An arginine near the end of a helical stretch marked one edge of the binding site, on a face where charged side chains alternated with small alanines. The target was the 50S ribosomal protein L29 from a Mycobacterium species, and the binder was a 94-residue helical minibinder. All structures and binding outcomes here were computed rather than measured.

Target sequence: MSNPKVNLTKQENELIDETSEHRLNQLDADALKDLQSRLRRAREKNFSLLRRQGAARVEAEGARGAAEPANQKREDKVDVLAEALARVTARLEAVSDEE

Starting binder: SIIAAAAMAIMLSLIDFFLAVLDKLSDLEDNDDLSEKQYKEILSGYVEDLEFIYNSLKINYSIYRKYSGEEDPKMERAIAAVKRELIEYKKDLQ

Folding the sequences together gives this model.
Amino acid sequence: MSNPKVNLTKQENELIDETSEHRLNQLDADALKDLQSRLRRAREKNFSLLRRQGAARVEAEGARGAAEPANQKREDKVDVLAEALARVTARLEAVSDEE
Amino acid sequence: SIIAAAAMAIMLSLIDFFLAVLDKLSDLEDNDDLSEKQYKEILSGYVEDLEFIYNSLKINYSIYRKYSGEEDPKMERAIAAVKRELIEYKKDLQ
């Protein structure tokens, strides 16, 4: 169930869905490494967009005399993807310890 | 000065336009359904908007300084930020 405040793309929603406990438990180490890599790329894409526009938004808002977060939508996406990445990383470590 | 106040109002409107363009650029990056050609065509239109905003900000800032006799460091930083975004998005177009 997606967070109403976070409007993920179709690809991002699919990645998040793949990180449910049930689906993670079905993945072997190679599949987990692949999912981890895809989540890292998705998180990095969003983080790069946040960083790239963030400074510009701060300066523009400063010129208007406003003080507000630069890009809450993009921050929320980074947070959701980071949480999913943490779940996959933990599962990969657990599978690796079993072997 | 009435002229300096008008230049500032125009600059503030251009800053609002810049923020709207940044929102559109963010939406463009989230569009899963675009070919590379379609992406670059839409991006090209937004780069033209950034060029317009930057050039218009420079002109109105010059007018503001002339008729107010003052500098506005926050506006200067905003104009520099617009220039930087213009340059970076032009690279993405190539």

That arginine, the target's Arg64, formed a salt bridge with the binder's Asp16. The binder's first helix ran from there past the target's Ala60, Arg57 and Gln53 to Leu49, while its third helix lay against the target's Ala56, Glu59 and Arg52. Each variant carried mutations in the binder and was compared with the working design, the best found up to that point.

The first variant, A78N+Y89F, was predicted to bind far more loosely than the starting design. The binder's Ala78 had only grazed the target's Glu59, Ala60 and Ala63, while Tyr89 had rested on the target's Arg52 and hydrogen-bonded to Gln53. The variant had no reliable pose. Crowding by asparagine or loss of the tyrosine hydroxyl could have been responsible, but the two could not be separated.

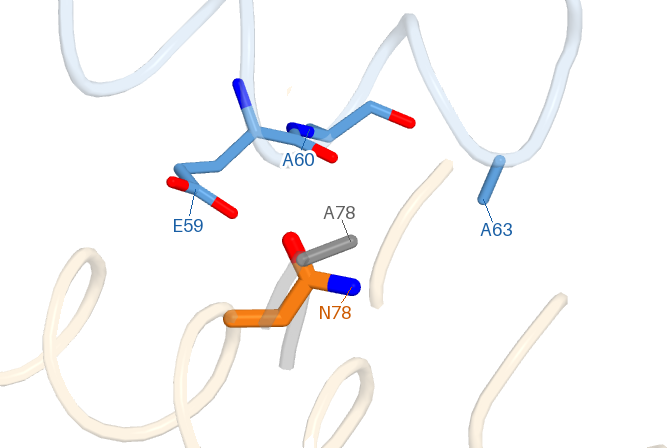
A78N beside the target's Glu59, Ala60 and Ala63, with the old side chain in gray, the new one in orange and target residues in blue. Here and below, any dashes link polar atoms that lie close in one sampled model; the text goes by what most predictions agree on, which may be fewer bonds.

E85W moved predicted binding downward. The binder's Glu85 had packed on the target's Ala56, whereas tryptophan lay against Arg52 and Gln53 instead. The large ring may have been too bulky to settle over the alanine.

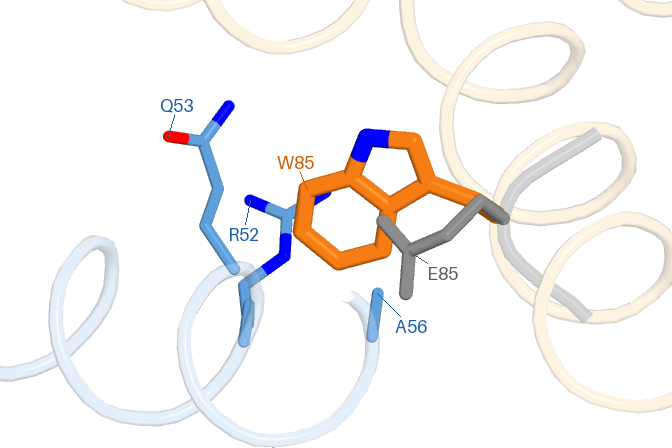
E85W with the target's Arg52, Gln53 and Ala56.

With D32E in place, the binder was expected to hold the target better, and this became the working design. Asp32, in a binder loop, had hydrogen-bonded to the target's backbone at Lys10 and Gln11. Glutamate kept the Gln11 contacts and traded the Lys10 bond for packing and a hydrogen bond with Thr9. Its extra methylene probably helped it reach along this edge of the site.

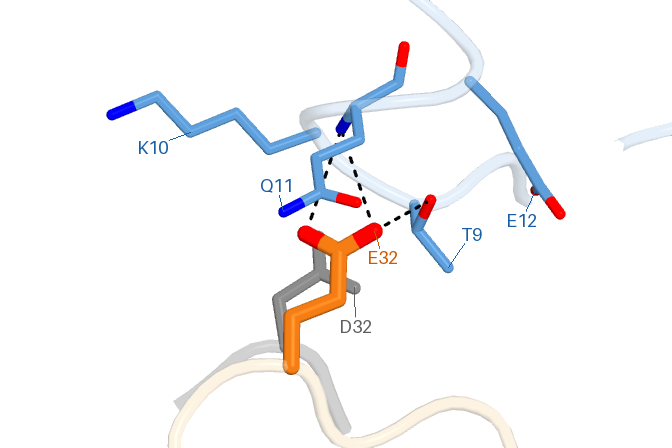
D32E with the target's Thr9, Lys10, Gln11 and Glu12.

On making L25H, predicted binding stayed put. The binder's Leu25 had scarcely met the target's Gln53, and histidine formed a hydrogen bond to it. However, the binder's Leu22 stopped packing on that glutamine and Ala81 left the target's Ala56, so gains and losses may have cancelled. The mutation was not kept.

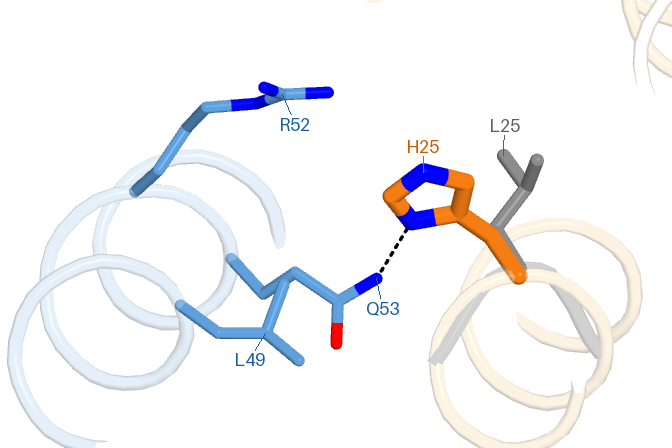
L25H with the target's Leu49, Arg52 and Gln53.

The modelled consequence of E88F was preserved binding, and the working design stood. Phenylalanine packed on the target's Arg52 where glutamate had made a backbone hydrogen bond. The salt bridge to that arginine passed from the binder's Asp92 to Glu85, suggesting that nearby acids could stand in for one another.

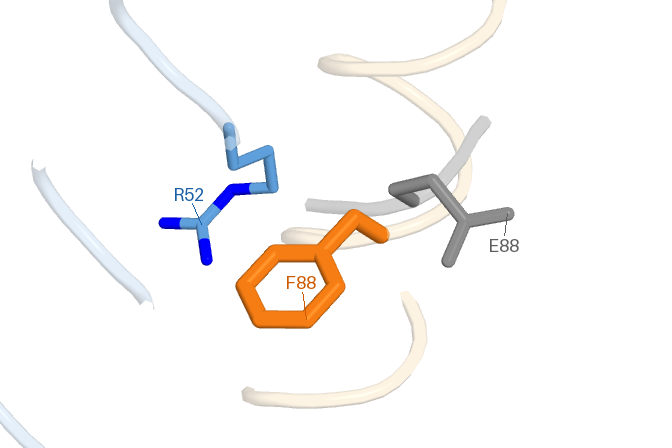
E88F with the target's Arg52.

E29R+K74F was predicted to be far looser than the working design. The binder's Glu29 had packed on the target's Leu49, and its Lys74 on the target's Gly62. No trustworthy pose emerged, so neither mutation could be blamed alone, although arginine brought positive charge toward an already basic surface.

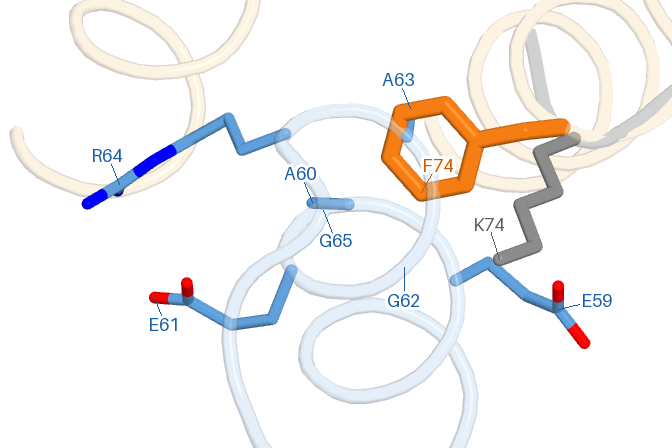
K74F, with the variant laid onto the earlier design's pose, beside the target's residues Glu59 through Gly65.

For E29K, the computed direction of binding was downward. Lysine still packed on the target's Leu49 and made a backbone hydrogen bond to Lys45, while the binder's contacts with Arg52 were reshuffled. Charge reversal was the likely cost, since the target's Lys45 and Arg52 would favor an acidic neighbor.

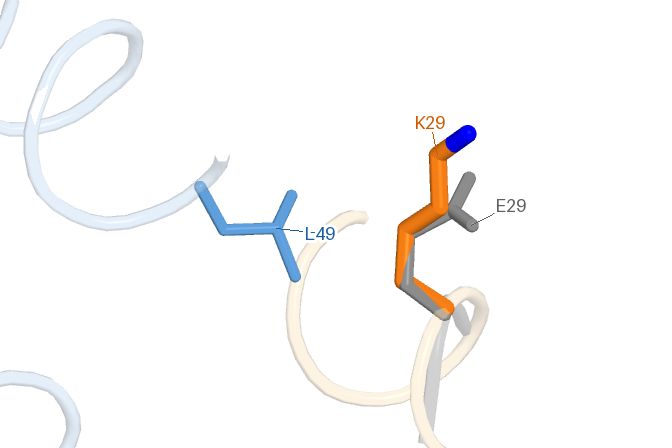
E29K with the target's Leu49.

With A81G+Y89R, the binder was expected to bind about as well as before, and neither mutation was retained. Glycine gave up most of Ala81's packing on the target's Ala56 and Glu59. Arginine kept Tyr89's packing on the target's Arg52, but lost the Gln53 hydrogen bond and put like charges together. The binder's Arg84 took over from Arg77 in pairing with the target's Glu59. The contacts did not explain why these losses were tolerated, but the tyrosine was evidently dispensable in this combination.

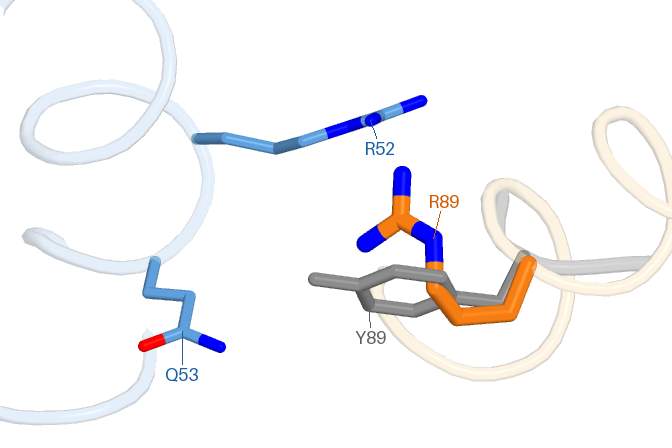
Y89R with the target's Arg52 and Gln53.

When I15V+E85I was made, predicted binding went up, and both mutations entered the working design. Valine packed on the target's Ala60 and Arg64 just as isoleucine had. At binder position 85, isoleucine kept the Ala56 contact that tryptophan had lost and also packed on the target's Arg52, which gained a salt bridge from the binder's Glu88. A compact nonpolar side chain plausibly suited this spot, though this variant alone could not apportion credit.

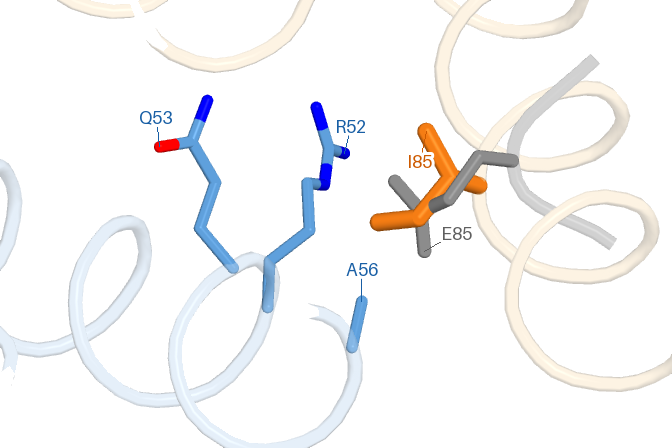
E85I with the target's Arg52, Gln53 and Ala56.

L22H greatly weakened binding in the prediction. The binder's Leu22 had packed on both Gln53 and Arg57 of the target. Histidine stayed on Gln53 and hydrogen-bonded to its backbone, but lost Arg57. Long polar side chains offer nonpolar stems to pack against, and leucine probably bridged these better than a flat, polar ring could.

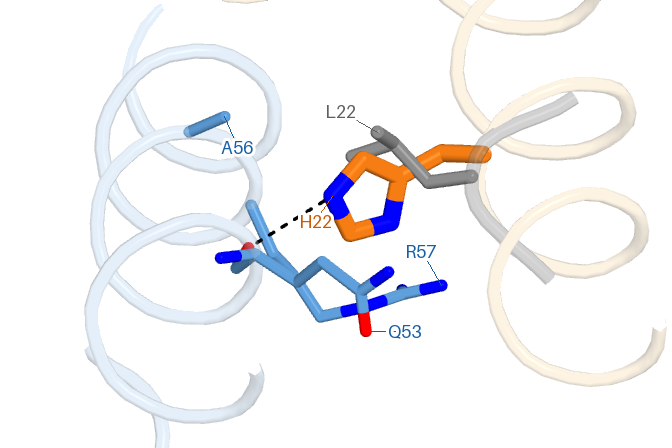
L22H with the target's Gln53, Ala56 and Arg57.

D30E was modelled as tighter and was carried forward. The binder's Asp30 had formed salt bridges with the target's Lys73, Arg74 and Lys77, while touching Thr9 and lying near the like-charged Glu12. Glutamate kept all of these except Lys73 and added packing on Leu49. Nearby, the binder's Ser26 gained contacts with the target's Leu49 and Gln53, and Glu29 formed a salt bridge with Arg52. The longer acid seemed to seat this part of the helix better, even though the binder's Asp27 lost the target's Lys73 and Glu32 lost its Thr9 hydrogen bond.

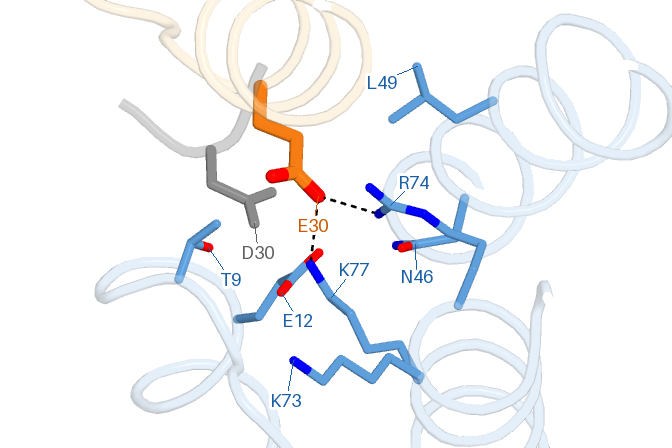
D30E with the target's Thr9, Glu12, Asn46, Leu49, Lys73, Arg74 and Lys77.

The reversion V15I produced no clear movement in predicted binding, so valine stayed. Both side chains packed on the target's Ala60 and Arg64. This indifference suggested that the earlier gain from I15V+E85I had come mainly from position 85.

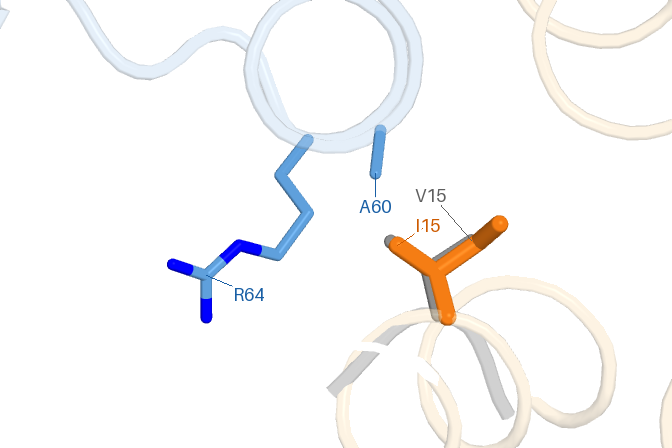
V15I with the target's Ala60 and Arg64.

With S26V in place, the binder was expected to bind far worse. Serine had packed on the target's Leu49 and hydrogen-bonded to Gln53 and Arg74. Valine kept only the packing, and the binder's Glu30 lost its own contact with Leu49. The small hydroxyl probably satisfied polar groups that a branched hydrocarbon could only crowd.

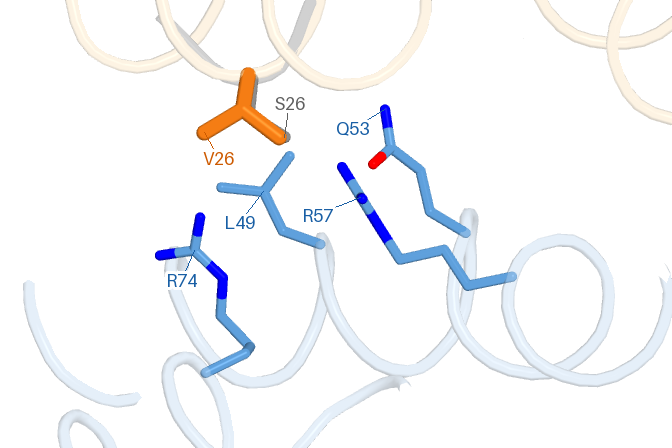
S26V with the target's Leu49, Gln53, Arg57 and Arg74.

Making F18M left computed binding about where it was, and the mutation was set aside. Methionine covered the target's Ala56 and Ala60 as phenylalanine had. This alanine patch apparently needed nonpolar cover without requiring an aromatic ring.

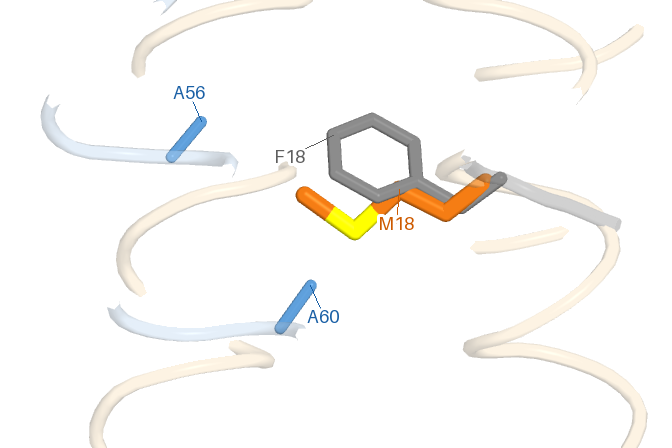
F18M with the target's Ala56 and Ala60.

The predicted consequence of E29D was much weaker binding. Aspartate still touched the target's Leu49, but lost glutamate's salt bridge to Arg52 and backbone hydrogen bond to Lys45. The binder's Ser26 also slipped off Leu49. Taken with E29K, this suggested that the position needed both negative charge and enough length to deliver it.

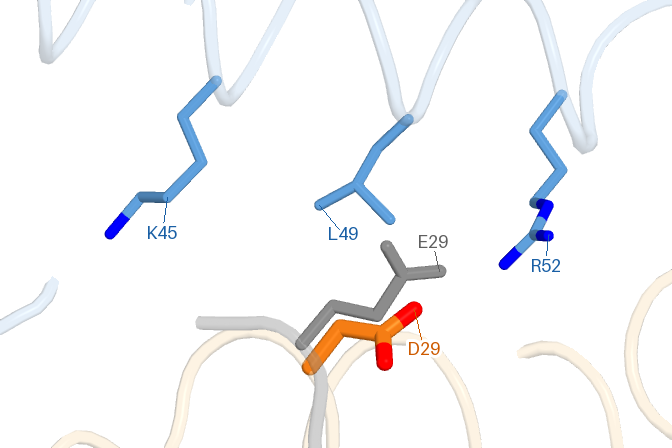
E29D with the target's Lys45, Leu49 and Arg52.

L25F was computed to be looser than the working design. Like leucine, phenylalanine only brushed the target's Gln53, yet the binder's Ser26 lost its packing on Leu49 and Glu29 lost its salt bridge to Arg52. The ring may have disturbed its neighbors without offering the hydrogen bond that the smaller histidine had made.

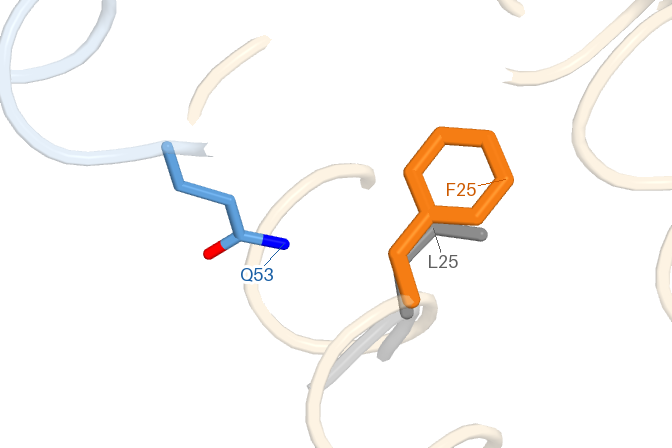
L25F with the target's Gln53.

L22T sent predicted binding sharply downward. Threonine kept the backbone hydrogen bond to the target's Gln53 and the packing on Arg57, even adding a hydrogen bond to that arginine, but it no longer packed on Gln53. Histidine had lost the opposite side, which suggested that leucine's value lay in spanning both.

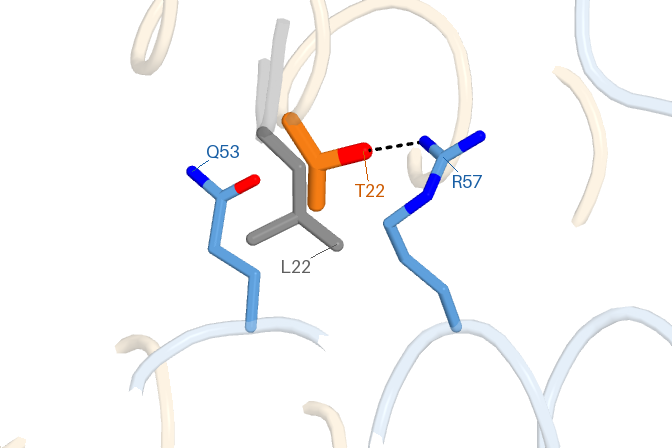
L22T with the target's Gln53 and Arg57.

With R77M, the binder was expected to bind much the same, and the working design was unchanged. Methionine kept the packing on the target's Glu59 but could not form arginine's salt bridge. The binder's Arg84 supplied one instead, which probably covered the loss.

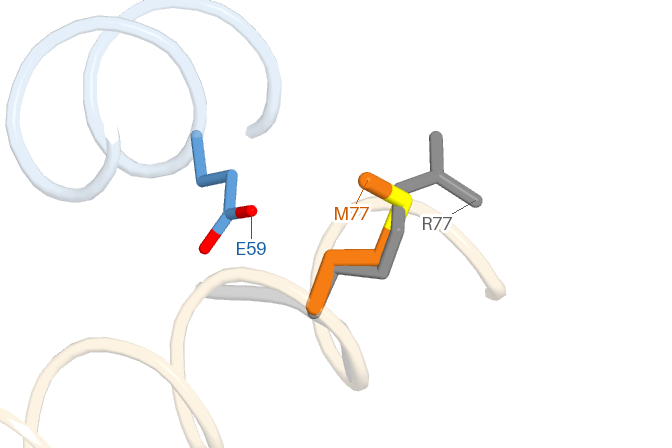
R77M with the target's Glu59.

On making A81F, modelled binding dropped steeply. Phenylalanine kept alanine's contacts with the target's Ala56 and Glu59 and added Ala55. Over on the binder's first helix, however, Ser26 and Glu30 came off the target's Leu49, and Glu29 lost Arg52. Since glycine had been tolerated here alongside Y89R, excess bulk shifting the whole binder was a reasonable explanation.

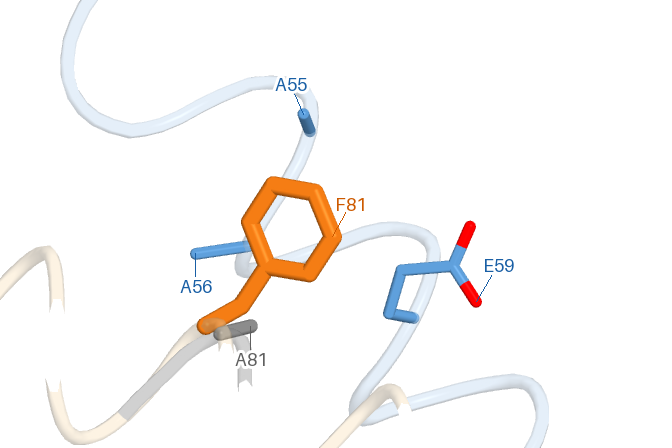
A81F with the target's Ala55, Ala56 and Glu59.

The best design overall therefore carried I15V+D30E+D32E+E85I. It was predicted to bind far better than the starting design, with a confidently modelled interface, although its Glu32 was no longer among the main contacts.

Final binder: SIIAAAAMAIMLSLVDFFLAVLDKLSDLEENEDLSEKQYKEILSGYVEDLEFIYNSLKINYSIYRKYSGEEDPKMERAIAAVKRILIEYKKDLQ

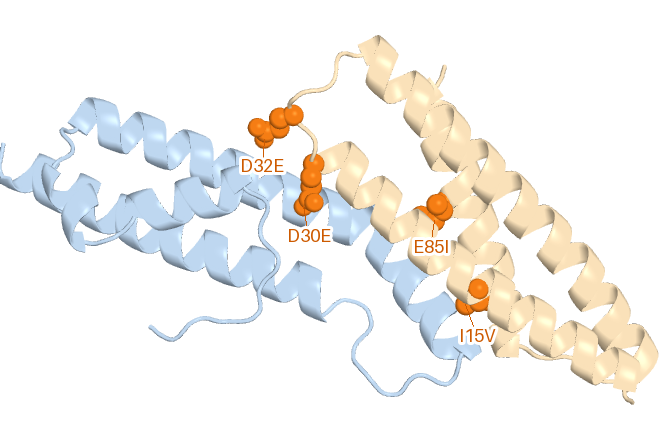
The whole final complex, with the target in pale blue, the binder in pale orange and side chains that differ from the start as orange spheres.

For this target, the predictions favored a binder whose first helix combined nonpolar packing with well-placed acids. Leucine at binder position 22 spanned the target's Gln53 and Arg57, and serine at 26 hydrogen-bonded to Gln53 and Arg74. Glutamate was preferred to aspartate at 29, facing the target's Arg52, and at 30, facing Arg74 and Lys77. It was also preferred at loop position 32 when tested. The binder's Asp16, Leu19 and Asp23 engaged the target's Arg57 and Arg64 but were never varied.

Over the target's Ala56 and Ala60, the predictions accepted valine or isoleucine at binder position 15 and phenylalanine or methionine at 18, and favored a small residue at 81 and a compact nonpolar one at 85. Positions 77 and 88 were more forgiving. The changes to avoid were polar replacements at 22, loss of the hydroxyl at 26, a basic or shortened side chain at 29, and large aromatic rings at 25, 81 or 85.